# Fitting a minibinder to MraZ

This site on the transcriptional regulator MraZ, from Lentisphaerota, mixes oily side chains with charged ones. A binder must shield the former from water without burying the latter unpaired. All structures and outcomes here are computed, so they are plausible predictions that no measurement has checked.

Target sequence: MEGNSSNNAIETLYAGEFTHSMDSQRRVAIPSEWRAKDGDNRFYVLPGRHNAVQLMPYHTFKSMAERLKKVSSVDPKASLALAKLGASSRECLPDKQGRVHIPEQLLEHAQIKRGSDVDSELVMVGVFNSIQIWSTANWSRQQMSYEEMLDVVQSIDEIK

Starting binder, 64 residues: DDDDEELEEELTRILERFFEEGYDDDDAFLDLFWFLLERYFGDDRSFDIFLRVYERLARRFRRR

Backbone model:
């Protein structure tokens, strides 16, 4: 049995929504509350669902890869997913200002425009064990108001 | 227990749809795995239930 790591970092819980500008060198600041104080600030950046980009801490990425390997043992086609995950992922280290560099291919996946124009806006969303990066346009199309979310819950109760 | 039974039923519905509609589409395959990894692979119990359901349905799908 593999023992637990003797240097497990305190896991950061990613919650909240932040709008930031990406600079001309494709860097965007990770909010300070999402950076580990005494731990590993390594992230992996990879494509996510709905044309979002995932920014995962190293331990989340490693755990995900290990579990995908187990799926591949029962379905060899999952080995393709594992290979695509590895090929599409890049290690991402924040600089002293907490900025991460997003590869051009992932900006294209997220449909975040970049070029000779002004810095592009993007939205960073905490999804508890990782961060999602969205273009502002794509995020706007996905939003459900807080009232709409509560209405779904209330309509379940009202069926009685 | 009852929570595990509810999770198993939910995963069965999700995976049946995936095997019927998305398994042969590489992009859909990856989208499913991202969704599942985000939602269900965060704890060992949920992952074990998922893996059991996945294996059962993958065998059934490959038979036809």
């Amino acid at each position: 049995m593999e023992g637990n790591s003797s240097n497990n970092a305190i896991e950061t819980l990613y919650a909240g929504e932040f709008t930031h500008s990406m600079d001309s060198q494709r860097r965007v600041a990770i909010p300070s509350e999402w950076r580990a104080k005494d731990g590993d600030n390594r992230f992996y950046v990879l494509p996510g669902r709905h044309n979002a980009v995932q920014l995962m801490p190293y331990h989340t990425f490693k755990s995900m890869a290990e579990r995908l390997k187990k799926v591949s043992s029962v379905d060899p086609k999952a080995s393709l997913a594992l290979a695509k995950l590895g090929a599409s992922s890049r290690e991402c280290l924040p600089d002293k200002q907490g900025r991460v560099h997003i590869p051009e291919q992932l900006l294209e996946h997220a449909q975040i425009k970049r070029g000779s124009d002004v810095d592009s806006e993007l939205v960073m969303v905490g999804v508890f064990n990782s961060i999602q990066i969205w273009s502002t346009a794509n995020w706007s199309r996905q939003q459900m108001s807080y009232e709409e979310m509560l209405d779904v819950v209330q309509s379940i109760d009202e069926i009685k | 227990d009852d929570d595990d039974e509810e999770l198993e039923e939910e995963l069965t519905r999700i995976l049946e749809r995936f095997f019927e509609e998305g398994y042969d589409d590489d992009d859909a395959f990856l989208d499913l795995f991202w969704f599942l990894l985000e939602r269900y692979f965060g704890d060992d119990r949920s992952f074990d239930i998922f893996l059991r359901v996945y294996e059962r349905l993958a065998r059934r799908f490959r038979r036809r």

Each trial mutates the reference, the best design so far, and is compared with it. Mutations carry forward only when a trial yields a new reference.

## Helices 1 and 2

Trial 1. What does F29→E do in binder helix 2?

Prediction: The design is expected to bind worse. F29 lies against target K77, A78 and A81, whereas glutamate reaches only A81. Despite the nearby lysine, this patch probably suits a broad nonpolar ring better than a charge.

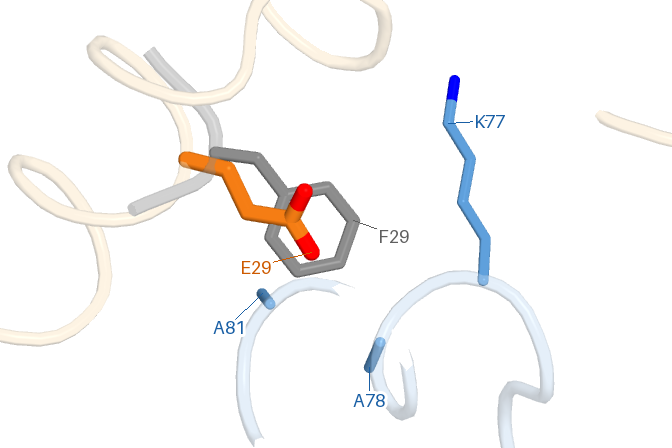
F29→E beside target K77, A78 and A81, with the old side chain gray, the new one orange and target residues blue. Throughout, dashed lines are the polar contacts of just the one model drawn; some don't hold up in repeat predictions, and the text doesn't count them.

Trial 2. How does F19→H, in helix 1, fare?

Prediction: Predicted affinity falls sharply. F19 only grazes target D75, yet the variant has no reliable placement on MraZ. The contacts do not explain this; the phenyl ring may support the binder's own fold.

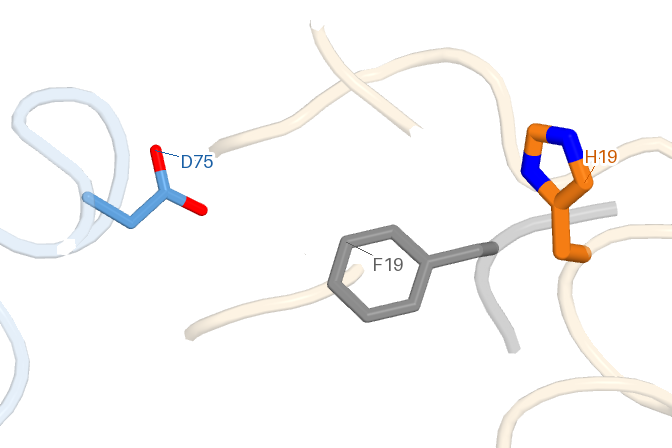
F19→H near target D75, with the variant overlaid on the reference pose.

Trial 3. What follows from adding a hydroxyl to helix 2 through F35→Y?

Prediction: Predicted affinity holds steady. The ring largely leaves target R49, while binder W34 picks up target G48. The contact with R49 seems dispensable, or is compensated.

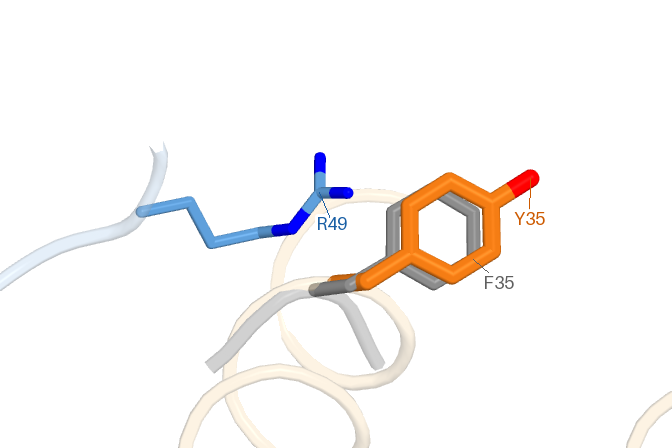
F35→Y beside target R49.

## Helix 3 and the loop before it

Trial 4. What happens with D43→S in the loop and Y54→R in helix 3?

Prediction: The pair is predicted to bind far worse. D43 only brushes target R67, but Y54 rests on target V71 and D75 and hydrogen-bonds to D75. No dependable complex emerges for the variant. Losing tyrosine is the likelier cause, though this trial cannot separate the two.

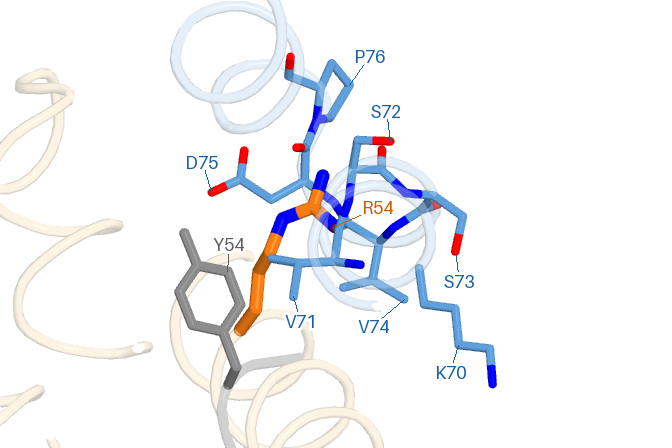
Y54→R near target V71, V74 and D75, with the variant overlaid on the reference pose.

Trial 5. How does the loop respond to F41→L?

Prediction: Modelled binding is about the same. Leucine gives up the ring's packing against target R67 but keeps the backbone hydrogen bond to it, so the ring appears optional.

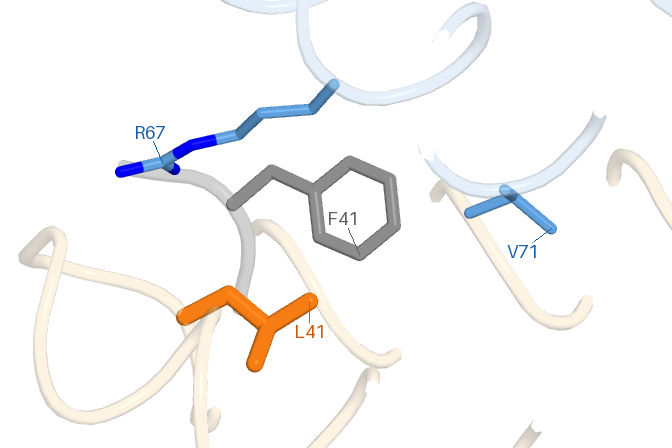
F41→L with target R67 and V71.

Trial 6. What about D43→N in the loop with L51→I in helix 3?

Prediction: Predicted affinity hardly moves. Position 43 stays marginal, and isoleucine, an equally oily isomer of leucine, still meets target K70, V71 and V74. Some helix 2 contacts drop away or shift, with no evident net cost.

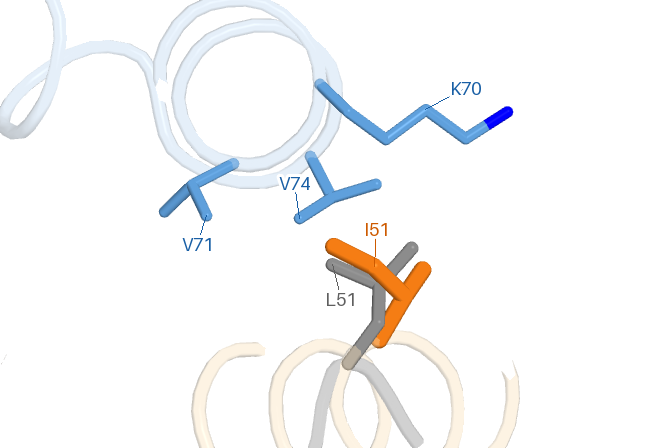
L51→I against target K70, V71 and V74.

Trial 7. What comes of G22→D in helix 1 with E55→R in helix 3?

Prediction: Predicted affinity falls. Position 22 makes no lasting contact either way, and position 55 keeps touching target V74. However, binder Y23 loses its hydrogen bond to target D75 and its packing against D75 and K77. Replacing the adjacent glycine may distort that loop, but neither mutation is tested alone.

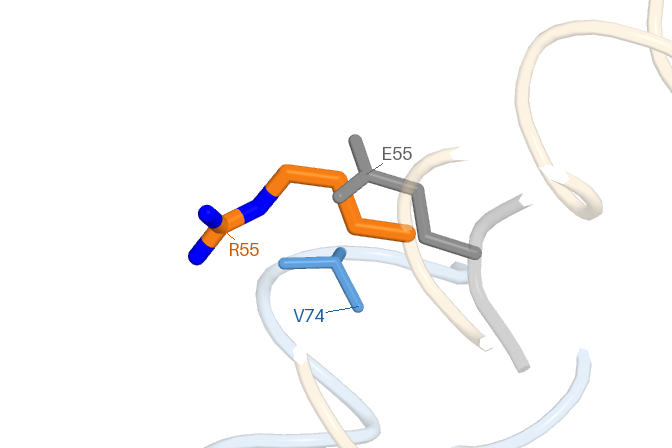
E55→R beside target V74.

Trial 8. How do F41→N in the loop and Y54→K in helix 3 fare together?

Prediction: Expected binding is much weaker. The rings that meet target R67, V71 and D75 are gone, and the binder cannot be placed with confidence. Lysine could in principle pair with D75, but as in trial 4, a positive charge seems a poor substitute for tyrosine.

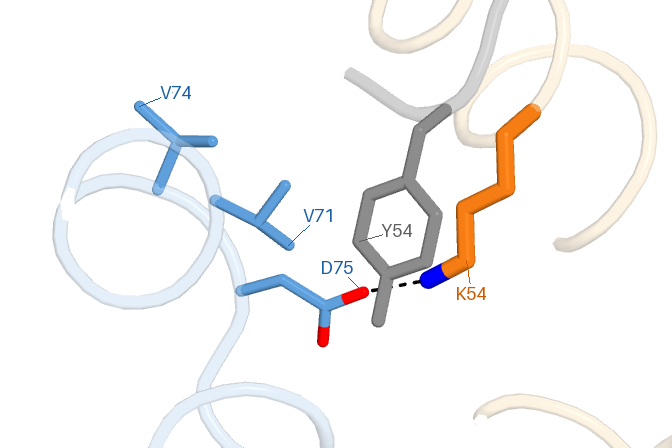
Y54→K with target V71, V74 and D75.

## The polar rim

Trial 9. What does shortening a helix 2 acid by E38→D do?

Prediction: Predicted affinity is essentially unchanged. E38 skims target R49, Q54, N129 and Q132, and aspartate skims only N129. Such glancing contacts probably contribute little.

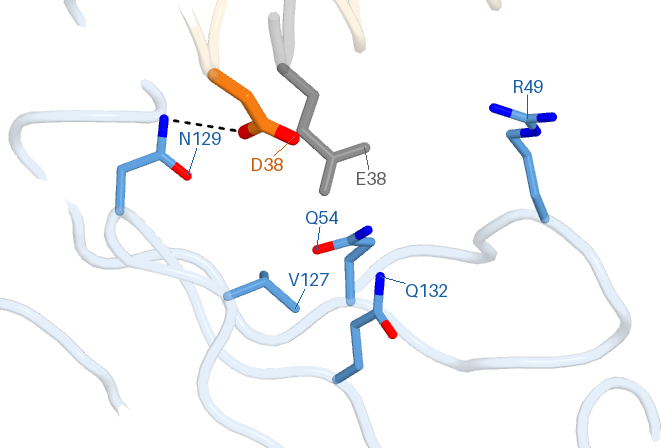
E38→D near target R49, Q54, N129 and Q132.

Trial 10. What if E38→W accompanies the loop mutation F41→L?

Prediction: The variant is predicted to bind about as well. Even tryptophan only brushes the target, around Q54 and N129. Binder L41 now meets N129, and binder Y40 takes over the backbone hydrogen bond to target R67. This edge appears accommodating.

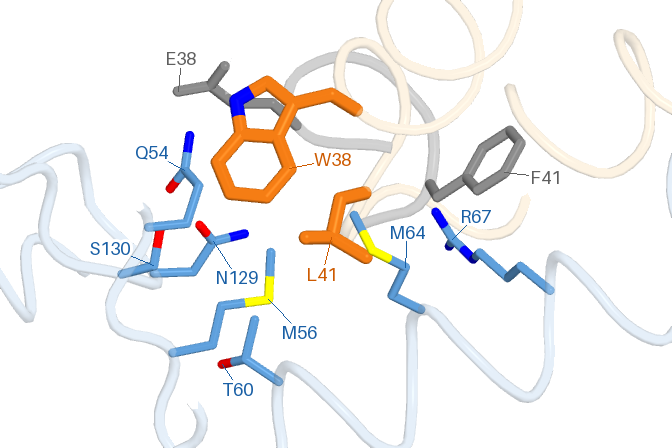
E38→W and F41→L near target Q54, R67, N129 and S130.

Trial 11. What follows from D24→E in the first loop and D44→N in helix 3?

Prediction: Computed affinity stays level. Either acid at position 24 merely grazes target K77. At position 44, a hydrogen bond replaces the salt bridge to target R67, suggesting that a neutral partner suffices.

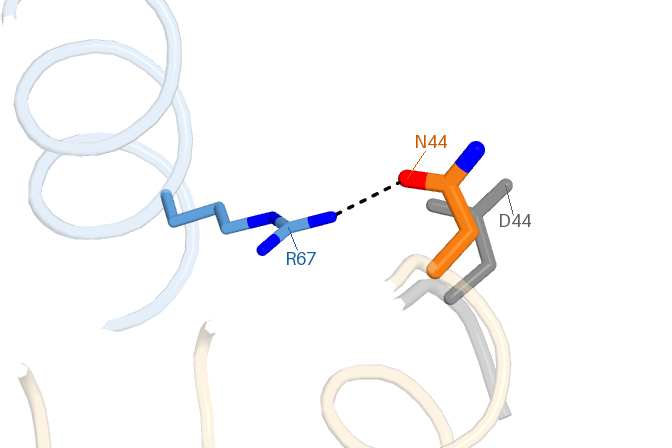
D44→N beside target R67.

## Along the target's helices

Trial 12. How does D24→Q in the first loop combine with F29→E in helix 2?

Prediction: Predicted affinity drops steeply. The ring that covers target K77, A78 and A81 is removed, and no convincing bound arrangement remains. F29→E alone costs less, so removing the acid near K77 may compound the damage.

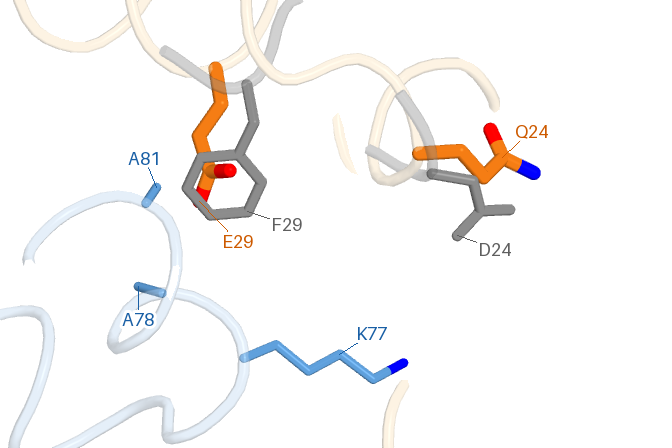
F29→E and D24→Q with target K77, A78 and A81.

Trial 13. What does Y54→T do by itself in helix 3?

Prediction: The design is predicted to bind far worse, and its position on MraZ becomes uncertain. Threonine retains a hydroxyl but is presumably too short to cover target V71 while bonding to D75. Losing Y54 could therefore account for trials 4 and 8 too.

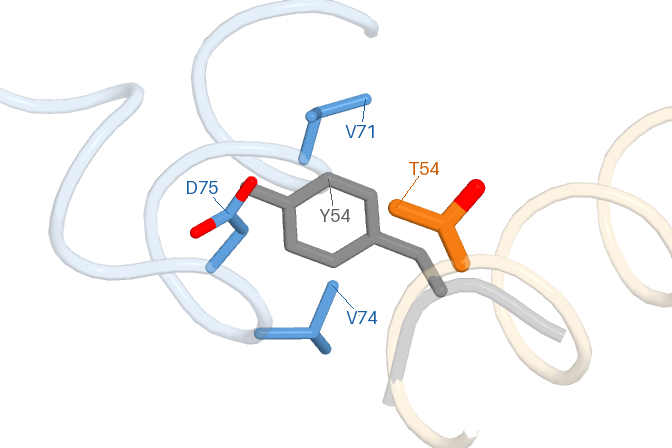
Y54→T with target V71, V74 and D75.

Trial 14. What happens with L37→D in helix 2 and A58→Y in helix 3?

Prediction: Predicted affinity rises, and this becomes the reference. Aspartate keeps leucine's contact with target M64 and adds a salt bridge to target R67, which binder D44 relinquishes. Tyrosine covers target V74 and D75, where alanine scarcely reaches D75. The binder shifts, bringing its F29 against target L68 and V71. Charge pairing and added coverage may both help, but their shares are unknown.

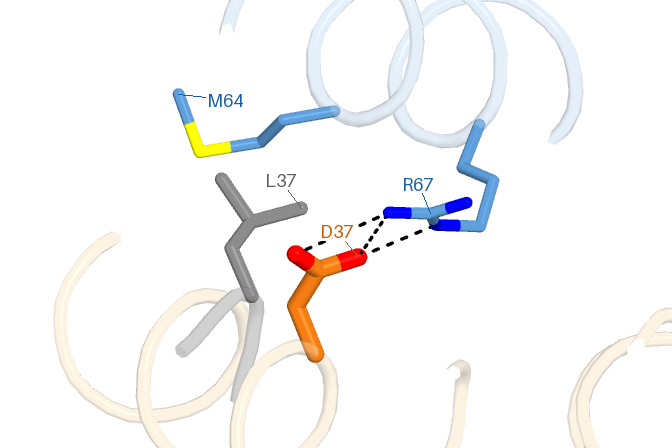
L37→D with target M64 and R67.

Trial 15. What about E10→N in helix 1 with F41→E in the loop?

Prediction: The pair is predicted to bind worse. N10 removes a like charge near target D157 and hydrogen-bonds to the backbone of target I159. Position 41 leaves target R67 to bond with target N129. Meanwhile, binder F29 loses target L68 and binder F33 loses target M64. That lost packing may outweigh the new polar contacts.

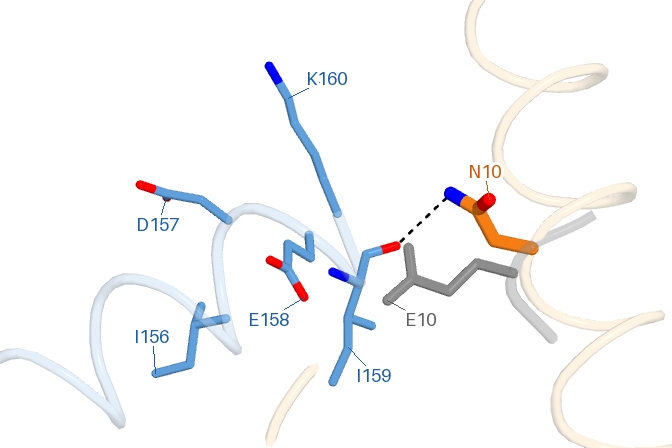
E10→N near target D157 and I159.

Trial 16. How does helix 3 take Y54→D?

Prediction: Modelled affinity falls a long way. Aspartate loses the contact with target V71 and the hydrogen bond to target D75, and the binder shifts. Placing one carboxylate beside another probably adds repulsion to the cost of removing the ring.

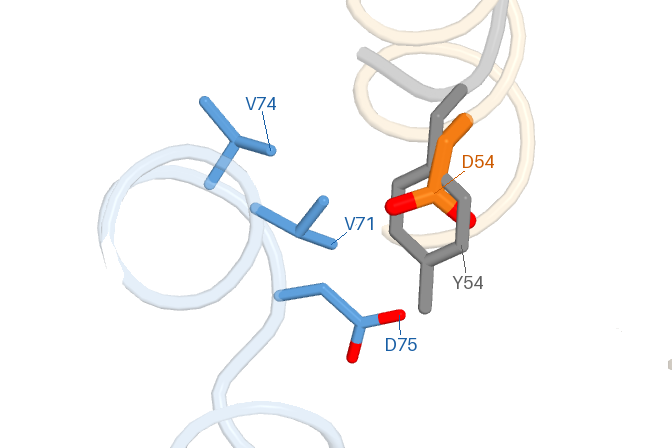
Y54→D with target V71, V74 and D75.

## Facing the target's strands

Trial 17. What does W34→R do in helix 2?

Prediction: The variant is predicted to bind better and becomes the reference. W34 lies against target L46, G48, Q54 and M64. Arginine keeps the L46 contact and hydrogen-bonds to target Q54 and the backbone of P47. Its hydrocarbon stem and polar tip seem to match this mixed surface.

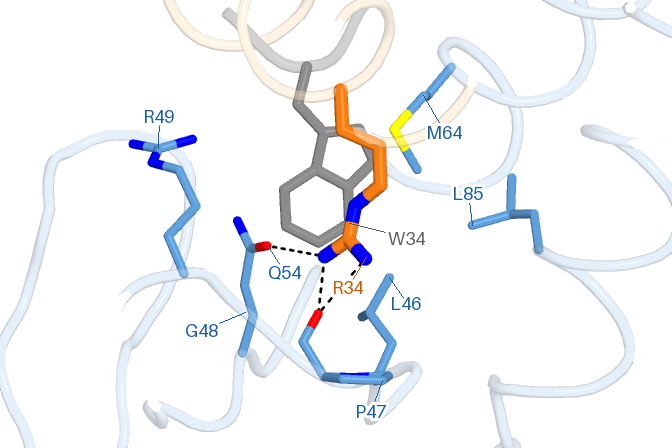
W34→R among target L46, P47, Q54 and M64.

Trial 18. What results from R34→W in helix 2 with Y58→V in helix 3?

Prediction: There is a large fall in predicted affinity. Tryptophan meets target L46, M56 and M64 but forfeits arginine's hydrogen bonds. Valine keeps target D75 but loses V74, and binder Y23 loses its hydrogen bonds to target D75 and K77. Undoing trial 17 likely explains part of the fall, with the smaller side chain at 58 adding to it.

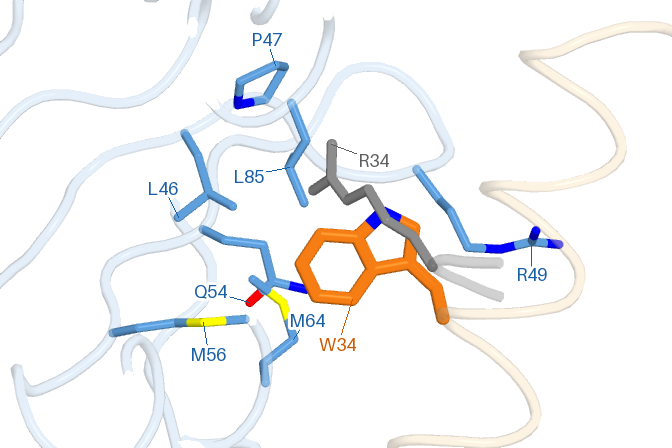
R34→W among target L46, P47, Q54, M56 and M64.

## The whole interface

The best design comes from trial 17. It carries W34→R, L37→D and A58→Y, and is predicted to bind far better than the start.

Final binder: DDDDEELEEELTRILERFFEEGYDDDDAFLDLFRFLDERYFGDDRSFDIFLRVYERLYRRFRRR

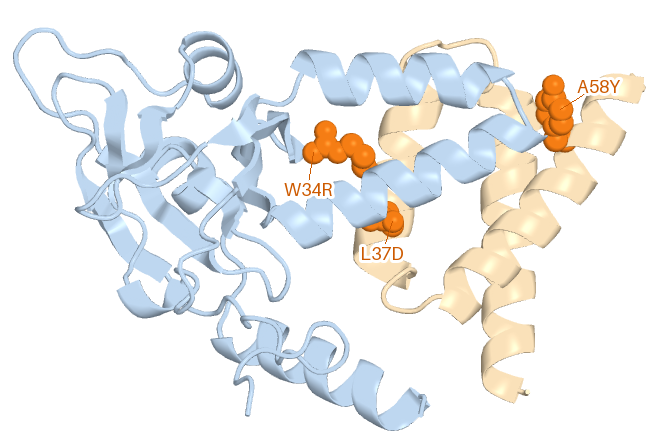
The final complex, with the target pale blue, the binder pale orange and side chains that differ from the start as orange spheres.

The predictions favor aromatic side chains along the target's helices. Binder F29 covers target L68, V71, A78 and A81, while binder Y23 and Y54 both hydrogen-bond to target D75. Around these, they favor arginine at binder position 34, reaching target P47 and Q54, and the jointly introduced D37 and Y58, which pair with target R67 and cover target V74 and D75, respectively.

Binder positions 35, 38, 43, 44 and 51 appear to tolerate similar residues, and 41 accepts leucine. The predictions argue against replacing Y54 with a small or charged residue, putting an acid at 29 or histidine at 19, dislodging Y23, or trading central nonpolar packing for hydrogen bonds at the rim.